Substitutions in a minibinder against a PAS domain-containing protein

The target was a PAS domain-containing protein from Planococcaceae.

Target sequence: MEKIGFFIQNFMEVLMDQAAIVAPDGTILYTNPEWDLYHLNQVETAPLFTGENIFDLKTSTEVEQLSEGLTNLKQRTTDEVKIRIDAAHQLVARRCLLDSDKEGFVLFNREITAYAN

Starting binder sequence: SAKETYKIILNFAQIVIESIVRQIKEKGLPDEEALKRFNMTLNRIKNAAQSEEIVKELIDYIKKKLNQ

Backbone model:
Amino acid sequence: MEKIGFFIQNFMEVLMDQAAIVAPDGTILYTNPEWDLYHLNQVETAPLFTGENIFDLKTSTEVEQLSEGLTNLKQRTTDEVKIRIDAAHQLVARRCLLDSDKEGFVLFNREITAYAN
Amino acid sequence: SAKETYKIILNFAQIVIESIVRQIKEKGLPDEEALKRFNMTLNRIKNAAQSEEIVKELIDYIKKKLNQ
Repeated sequence: MEKIGFFIQNFMEVLMDQAAIVAPDGTILYTNPEWDLYHLNQVETAPLFTGENIFDLKTSTEVEQLSEGLTNLKQRTTDEVKIRIDAAHQLVARRCLLDSDKEGFVLFNREITAYAN
Repeated sequence: SAKETYKIILNFAQIVIESIVRQIKEKGLPDEEALKRFNMTLNRIKNAAQSEEIVKELIDYIKKKLNQ
């Protein structure tokens, strides 16, 4: 199954979104350069790099919404979850396959197209 | 198994295609860049799956998503 890891890494480079892939426990398994560059430049949040856990960022209710959203994805009550992380960005999460019997999640860090006043 | 590997590859390929389609529709990605990205995706998938059949499925998927 090491071939699947190389495959995922290669596909992360083609994505045009800032992206990370996380295990069911929240461990960040893979990131692409756009994700890394964005998070390297964030001063007020902990780095979200490979090896970190997305749930260890206990900064706000957004972490609680992320946990609930990923649970809903796992339970298949929804196919997509959007969690607003600040005024300009939202995390968009979807299920993905990590191995034949193992699911995880892909997270996109996307700009919000509508701005609230 | 080869069938399980095919399924995993197809799943990730569809995710990548949806990302590219979103860039076309929401970010105005130029056609030339979009075609480059689709071709890179198809080539990586063909090599990973060692299958011409998966390429046809993904071309059909691209057409579907562009028409939504």

All structures and outcomes were computed rather than measured, with each substitution judged from a prediction of the interface.

Trial 1 introduced E4F and I15V into the first helix of the starting design, the initial parent, and the variant ranked lower. Binder E4 had rested against target S100, and binder I15 against V106 and F108 on a target strand. The variant could not be placed on the target with confidence, so no new contacts were available to explain the loss. Neither substitution was kept.

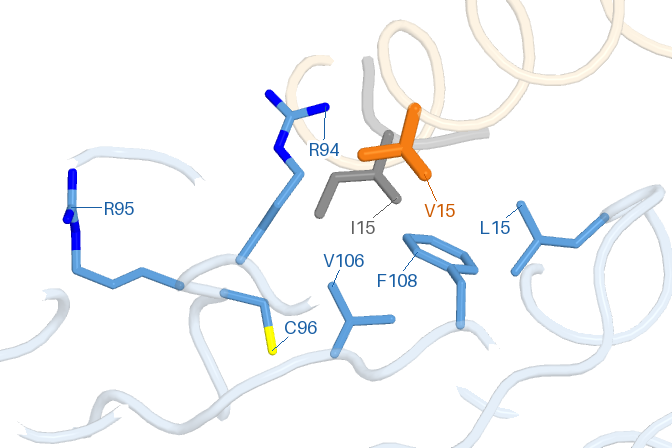
I15V is shown near target C96, V106 and F108, with the old side chain gray, the new one orange and target residues blue. Only one of the repeated predictions is pictured each time, with dashes for its possible hydrogen bonds; the discussion ignores those that don't recur across predictions.

Trial 2 made P30D in a binder loop, and predicted binding was essentially unchanged. Neither proline nor aspartate made a lasting contact with the target, which probably explains why the added charge mattered little. The parent stayed the same.

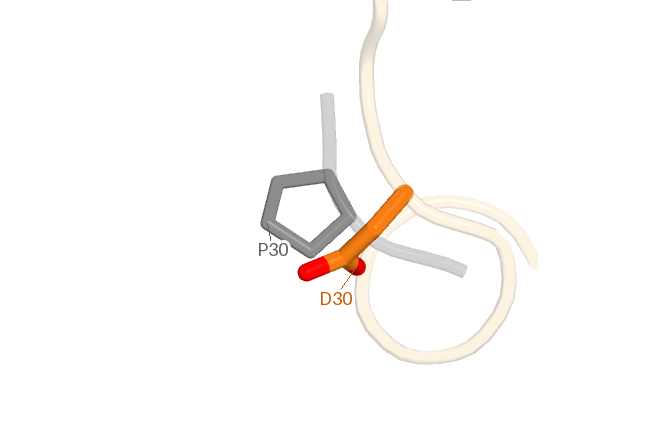
P30D is shown with no target residue close enough to be drawn.

In trial 3, R44I raised predicted affinity sharply. The arginine, in the binder's second helix, had touched target N10 and V14 and hydrogen-bonded to the N10 backbone. Isoleucine lay against target N10 and F11, and binder I9 also reached F11. A compact hydrophobic side chain apparently suited this aromatic patch better than a long charged one, even though contacts were lost elsewhere, including a salt bridge from binder K27 to target E111. The variant became the parent.

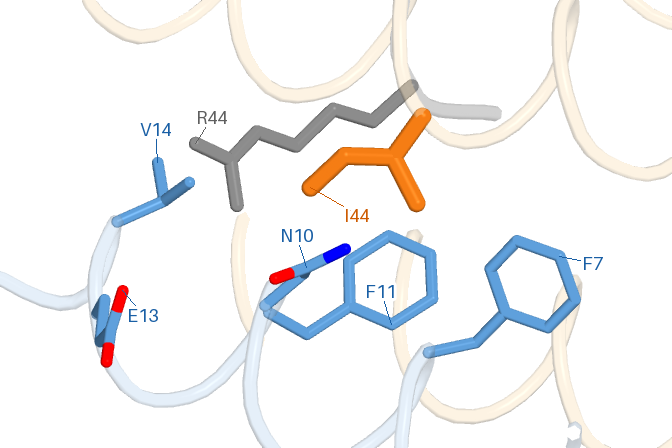
R44I is shown beside target N10, F11 and V14.

Trial 4 combined I8E, F12W and A13I in the first helix, and predicted affinity fell. Binder I8 had contacted target I4, L97 and D99. Glutamate gained a hydrogen bond to the target S100 backbone, but left I4 and brought a negative charge close to D99. Tryptophan at binder position 12 reached more of the target, and isoleucine at 13 kept alanine's contact with target F11, while binder I45 lost its own. Repulsion or crowding may have outweighed the gains, and the set was dropped.

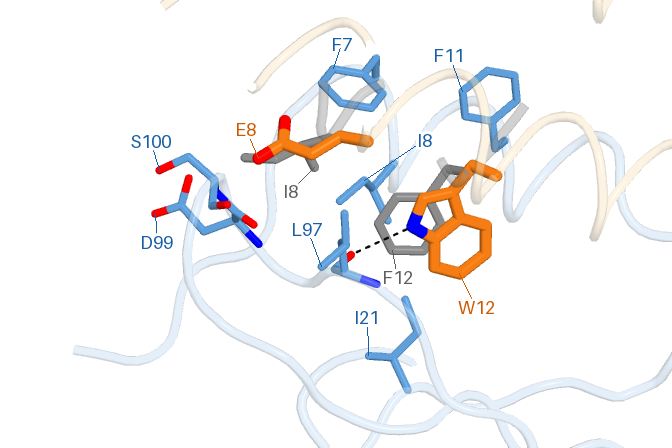
F12W and I8E are shown among target F7, I8, F11, I21, L97 and D99.

With F12M, R22Y and N47E, the design in trial 5 ranked higher. Methionine kept phenylalanine's contacts with target I8, F11 and I21, though not C96, and its flexibility may have eased the fit. Tyrosine lay against target R110 as arginine had, but without pairing two positive charges. In the second helix, glutamate reached target F7, whereas asparagine had had no consistent partner. All three were carried forward, their separate contributions unknown.

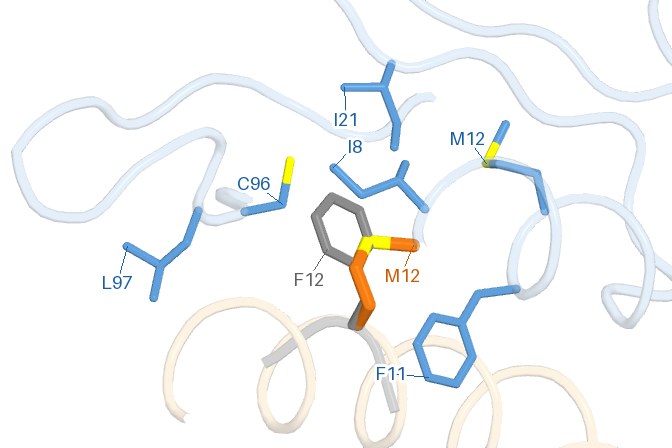
F12M is shown with target I8, F11, I21 and C96.

Trial 6 tested V16I alone, which reduced predicted binding. Both side chains sat against target F11, V14 and L15, so the contacts themselves did not explain the result. Isoleucine is one methylene group larger, and this first-helix site may have had no room to spare. Valine was retained.

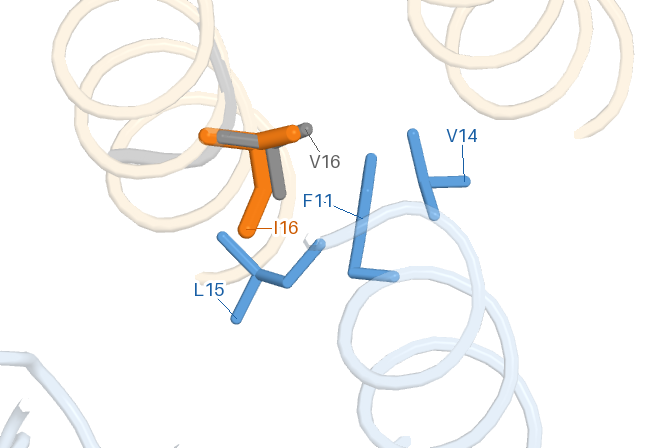
V16I is shown against target F11, V14 and L15.

Trial 7 paired V16W with Q23Y, and predicted affinity fell steeply. Tryptophan met the same target residues as valine, and tyrosine preserved glutamine's contact with target M16 and hydrogen bond to D17. Other contacts shifted: binder I9 and A13 lost target F11, binder I15 gained it, and binder R37 lost its hydrogen bond to the target V14 backbone. Crowding at position 16 would fit both this result and trial 6, although Q23Y may have contributed. Both were discarded.

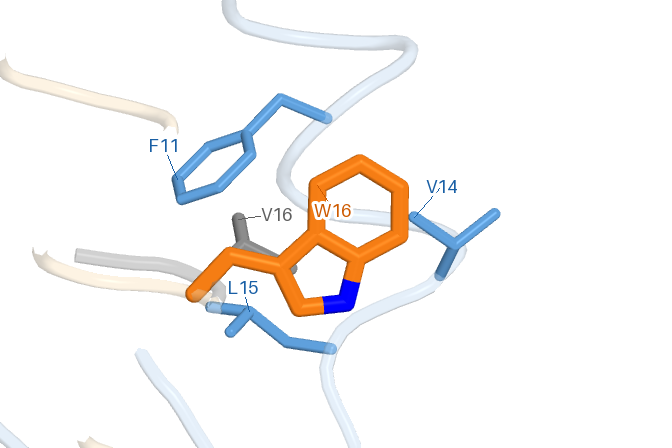
V16W is shown against target F11, V14 and L15.

In trial 8, E18D and S19A together improved predicted binding. Aspartate held the salt bridge to target R94 with a shorter, less flexible side chain. Alanine gave up serine's hydrogen bond to target D17 and settled against target F108. Its methyl group suits an aromatic neighbour, and alanine also favors a helix, but the trial could not separate these possible benefits from the effect of E18D. Both substitutions entered the parent.

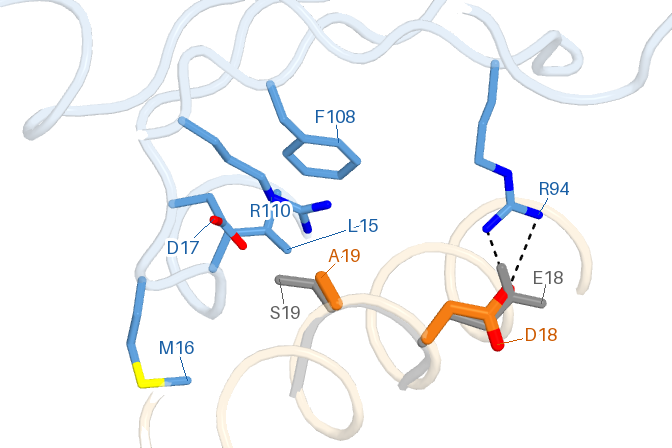
S19A and E18D are shown near target D17, R94 and F108.

Trial 9 placed I44W and A48W in the second helix, and the variant ranked far lower. Binder W44 still touched target N10 and F11, while W48 extended beyond alanine's partner, target F7, to K3 and F6. However, binder I8, I9 and E47 lost contact with target L98, F11 and F7, respectively. The two large rings may have disturbed how the binder sat against the target helix. The parent was retained.

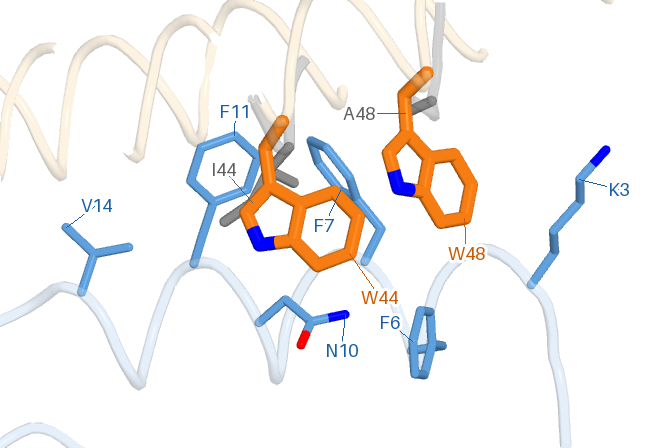
I44W and A48W are shown with target K3, F6, F7, N10 and F11.

Trial 10 introduced N11R and K27Y, with little change in predicted affinity. Binder N11 had hydrogen-bonded to the backbone of target L97; arginine bonded to that of target R95 instead, close to the like charge of R94. Tyrosine leaned on target T113, which lysine had only grazed. Gains and losses may have offset each other, and neither substitution was adopted.

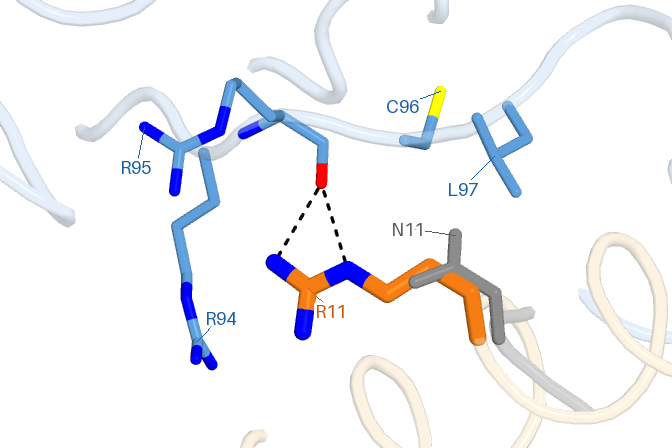
N11R is shown alongside target R94, R95, C96 and L97.

N11L and Q23F, in trial 11, left the ranking about where it was. Leucine traded the hydrogen bond to the target L97 backbone for nonpolar contact with C96 and L97. Phenylalanine lay against target M16 and D17 without glutamine's hydrogen bond. These polar interactions therefore seemed replaceable, at least when hydrophobic contact took their place. The parent did not change.

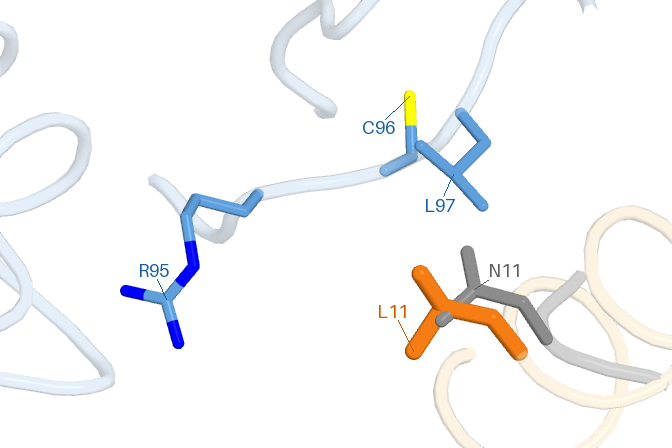
N11L is shown alongside target R95, C96 and L97.

Trial 12 made R37G in the second helix, and predicted binding held steady. Arginine had touched target V14 and M16 and hydrogen-bonded to the V14 backbone, whereas glycine scarcely reached either residue. The arginine's contacts apparently gave little net benefit, perhaps because ordering a long, well-solvated side chain has a cost. The substitution was not kept.

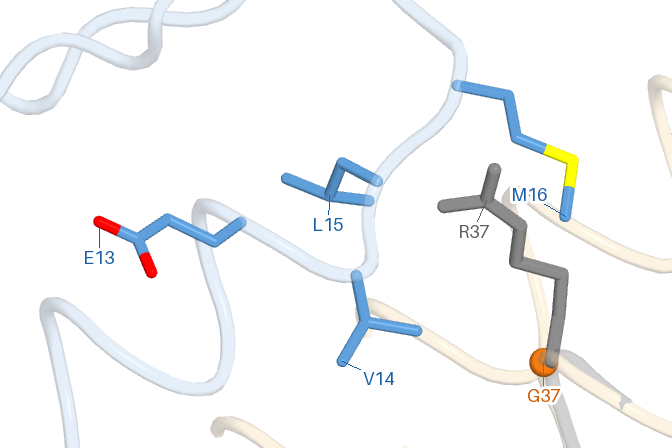
R37G is shown near target V14 and M16.

In trial 13, I15Y and V16L greatly reduced predicted binding. In the parent, binder I15 had covered target C96, V106 and F108, and binder V16 had fitted against target F11, V14 and L15. The variant had no reliable modelled position on the target. Enlarging two adjacent residues plausibly overfilled the interface, though neither could be singled out, and both substitutions were rejected.

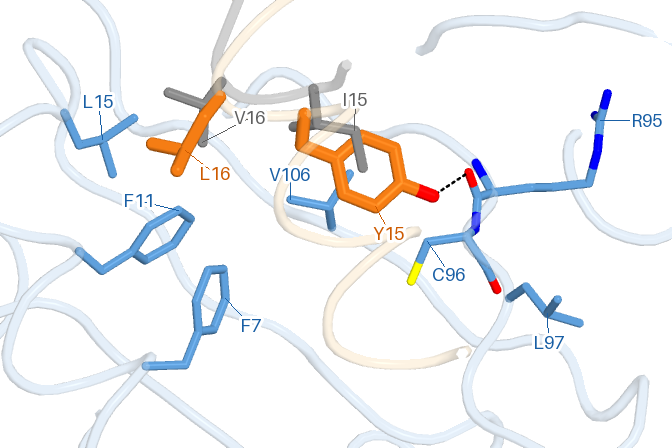
I15Y and V16L are shown with target F11, L15, C96 and V106.

Trial 14 combined I15V, D18N and T41N, and the design ranked lower. Valine kept target V106 but no longer reached C96 or F108. Neutral asparagine at binder position 18 lost the salt bridge to target R94, while asparagine at 41 touched target F11 as threonine had. The missing charge pair, the smaller hydrophobic contact or a more polar neighbour for F11 could each have contributed. None was carried forward.

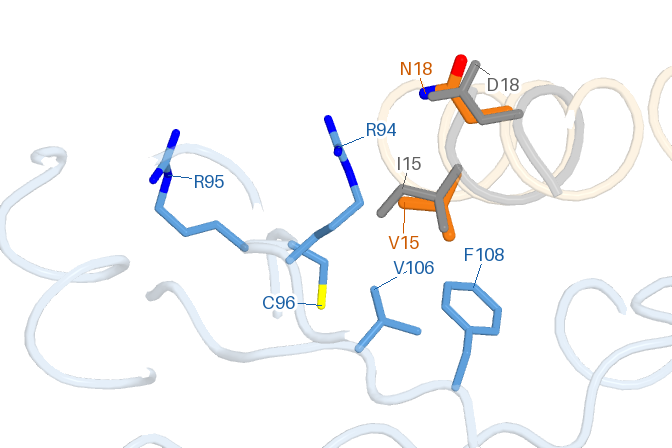
I15V and D18N are shown with target R94, C96, V106 and F108.

Trial 15 brought together E4T, I15Q and Y22S, and predicted affinity declined. Threonine stayed against target S100, and serine replaced tyrosine's contact with target R110 by a hydrogen bond. Glutamine left the hydrophobic patch of target C96, V106 and F108 to hydrogen-bond with R94 and the R95 backbone. Such bonds compete with water and may not have repaid the lost nonpolar contact. The parent stood.

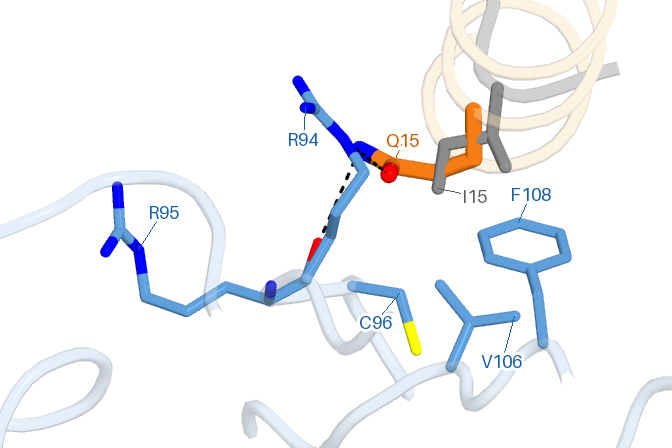
I15Q is shown with target R94, R95, C96, V106 and F108.

Trial 16 tested I15V by itself, and the variant ranked about level with the parent. Valine again touched only target V106, losing C96 and F108, while binder K7 gained contact with target L97. This tolerance pointed to D18N or T41N as the likelier cause of the loss in trial 14. It also cast suspicion on E4F in trial 1, although that trial had a different parent. Isoleucine was retained.

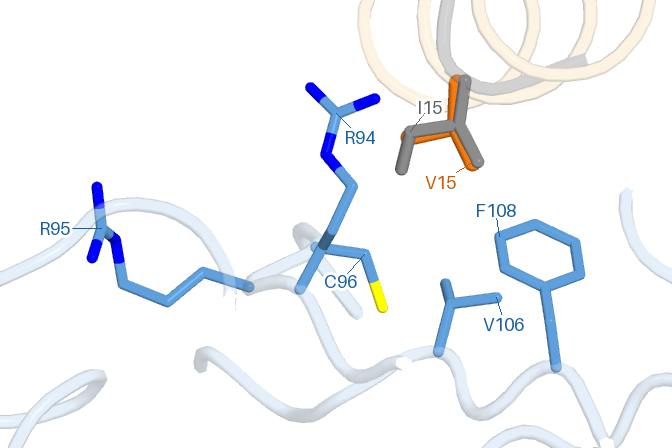
I15V is shown with target C96, V106 and F108.

The best design overall came from trial 8. It carried F12M, E18D, S19A, R22Y, R44I and N47E, ranked far above the starting design and had a confidently predicted interface.

Final binder sequence: SAKETYKIILNMAQIVIDAIVYQIKEKGLPDEEALKRFNMTLNIIKEAAQSEEIVKELIDYIKKKLNQ

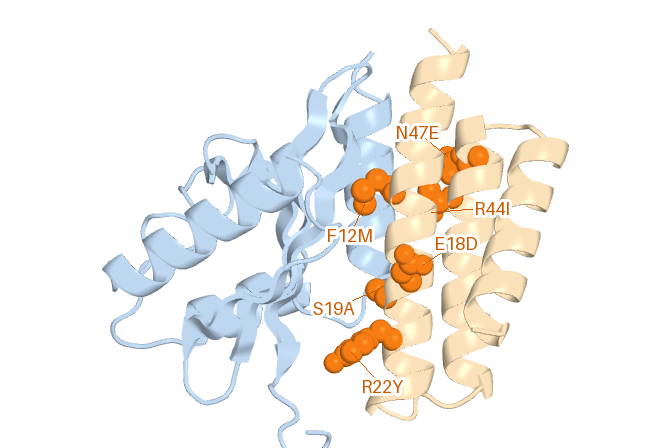
The whole final complex is shown with the target pale blue, the binder pale orange and side chains that differ from the start as orange spheres.

The predictions favored a closely fitted hydrophobic face around target F11, formed by binder I9, M12, A13, V16, T41, I44 and I45. The clearest preferences were for isoleucine over arginine at binder position 44 and valine over isoleucine at 16. Facing the target strands, binder position 15 accepted isoleucine or valine. Evidence from combined substitutions also favored methionine at binder position 12, alanine at 19 against target F108, aspartate at 18 opposite target R94, an uncharged tyrosine at 22 beside target R110 and glutamate at 47 near target F7. Binder positions 11, 23, 27, 30 and 37 each tolerated change without a predicted gain.

The predictions disfavored extra bulk at binder position 16 and paired tryptophans at 44 and 48. Less certainly, they argued against a large or polar residue at 15, an acid at 8 next to target D99, and removal of the negative charge at 18. Across the central hydrophobic face, they favored side chains of modest size over larger ones that reached more of the target.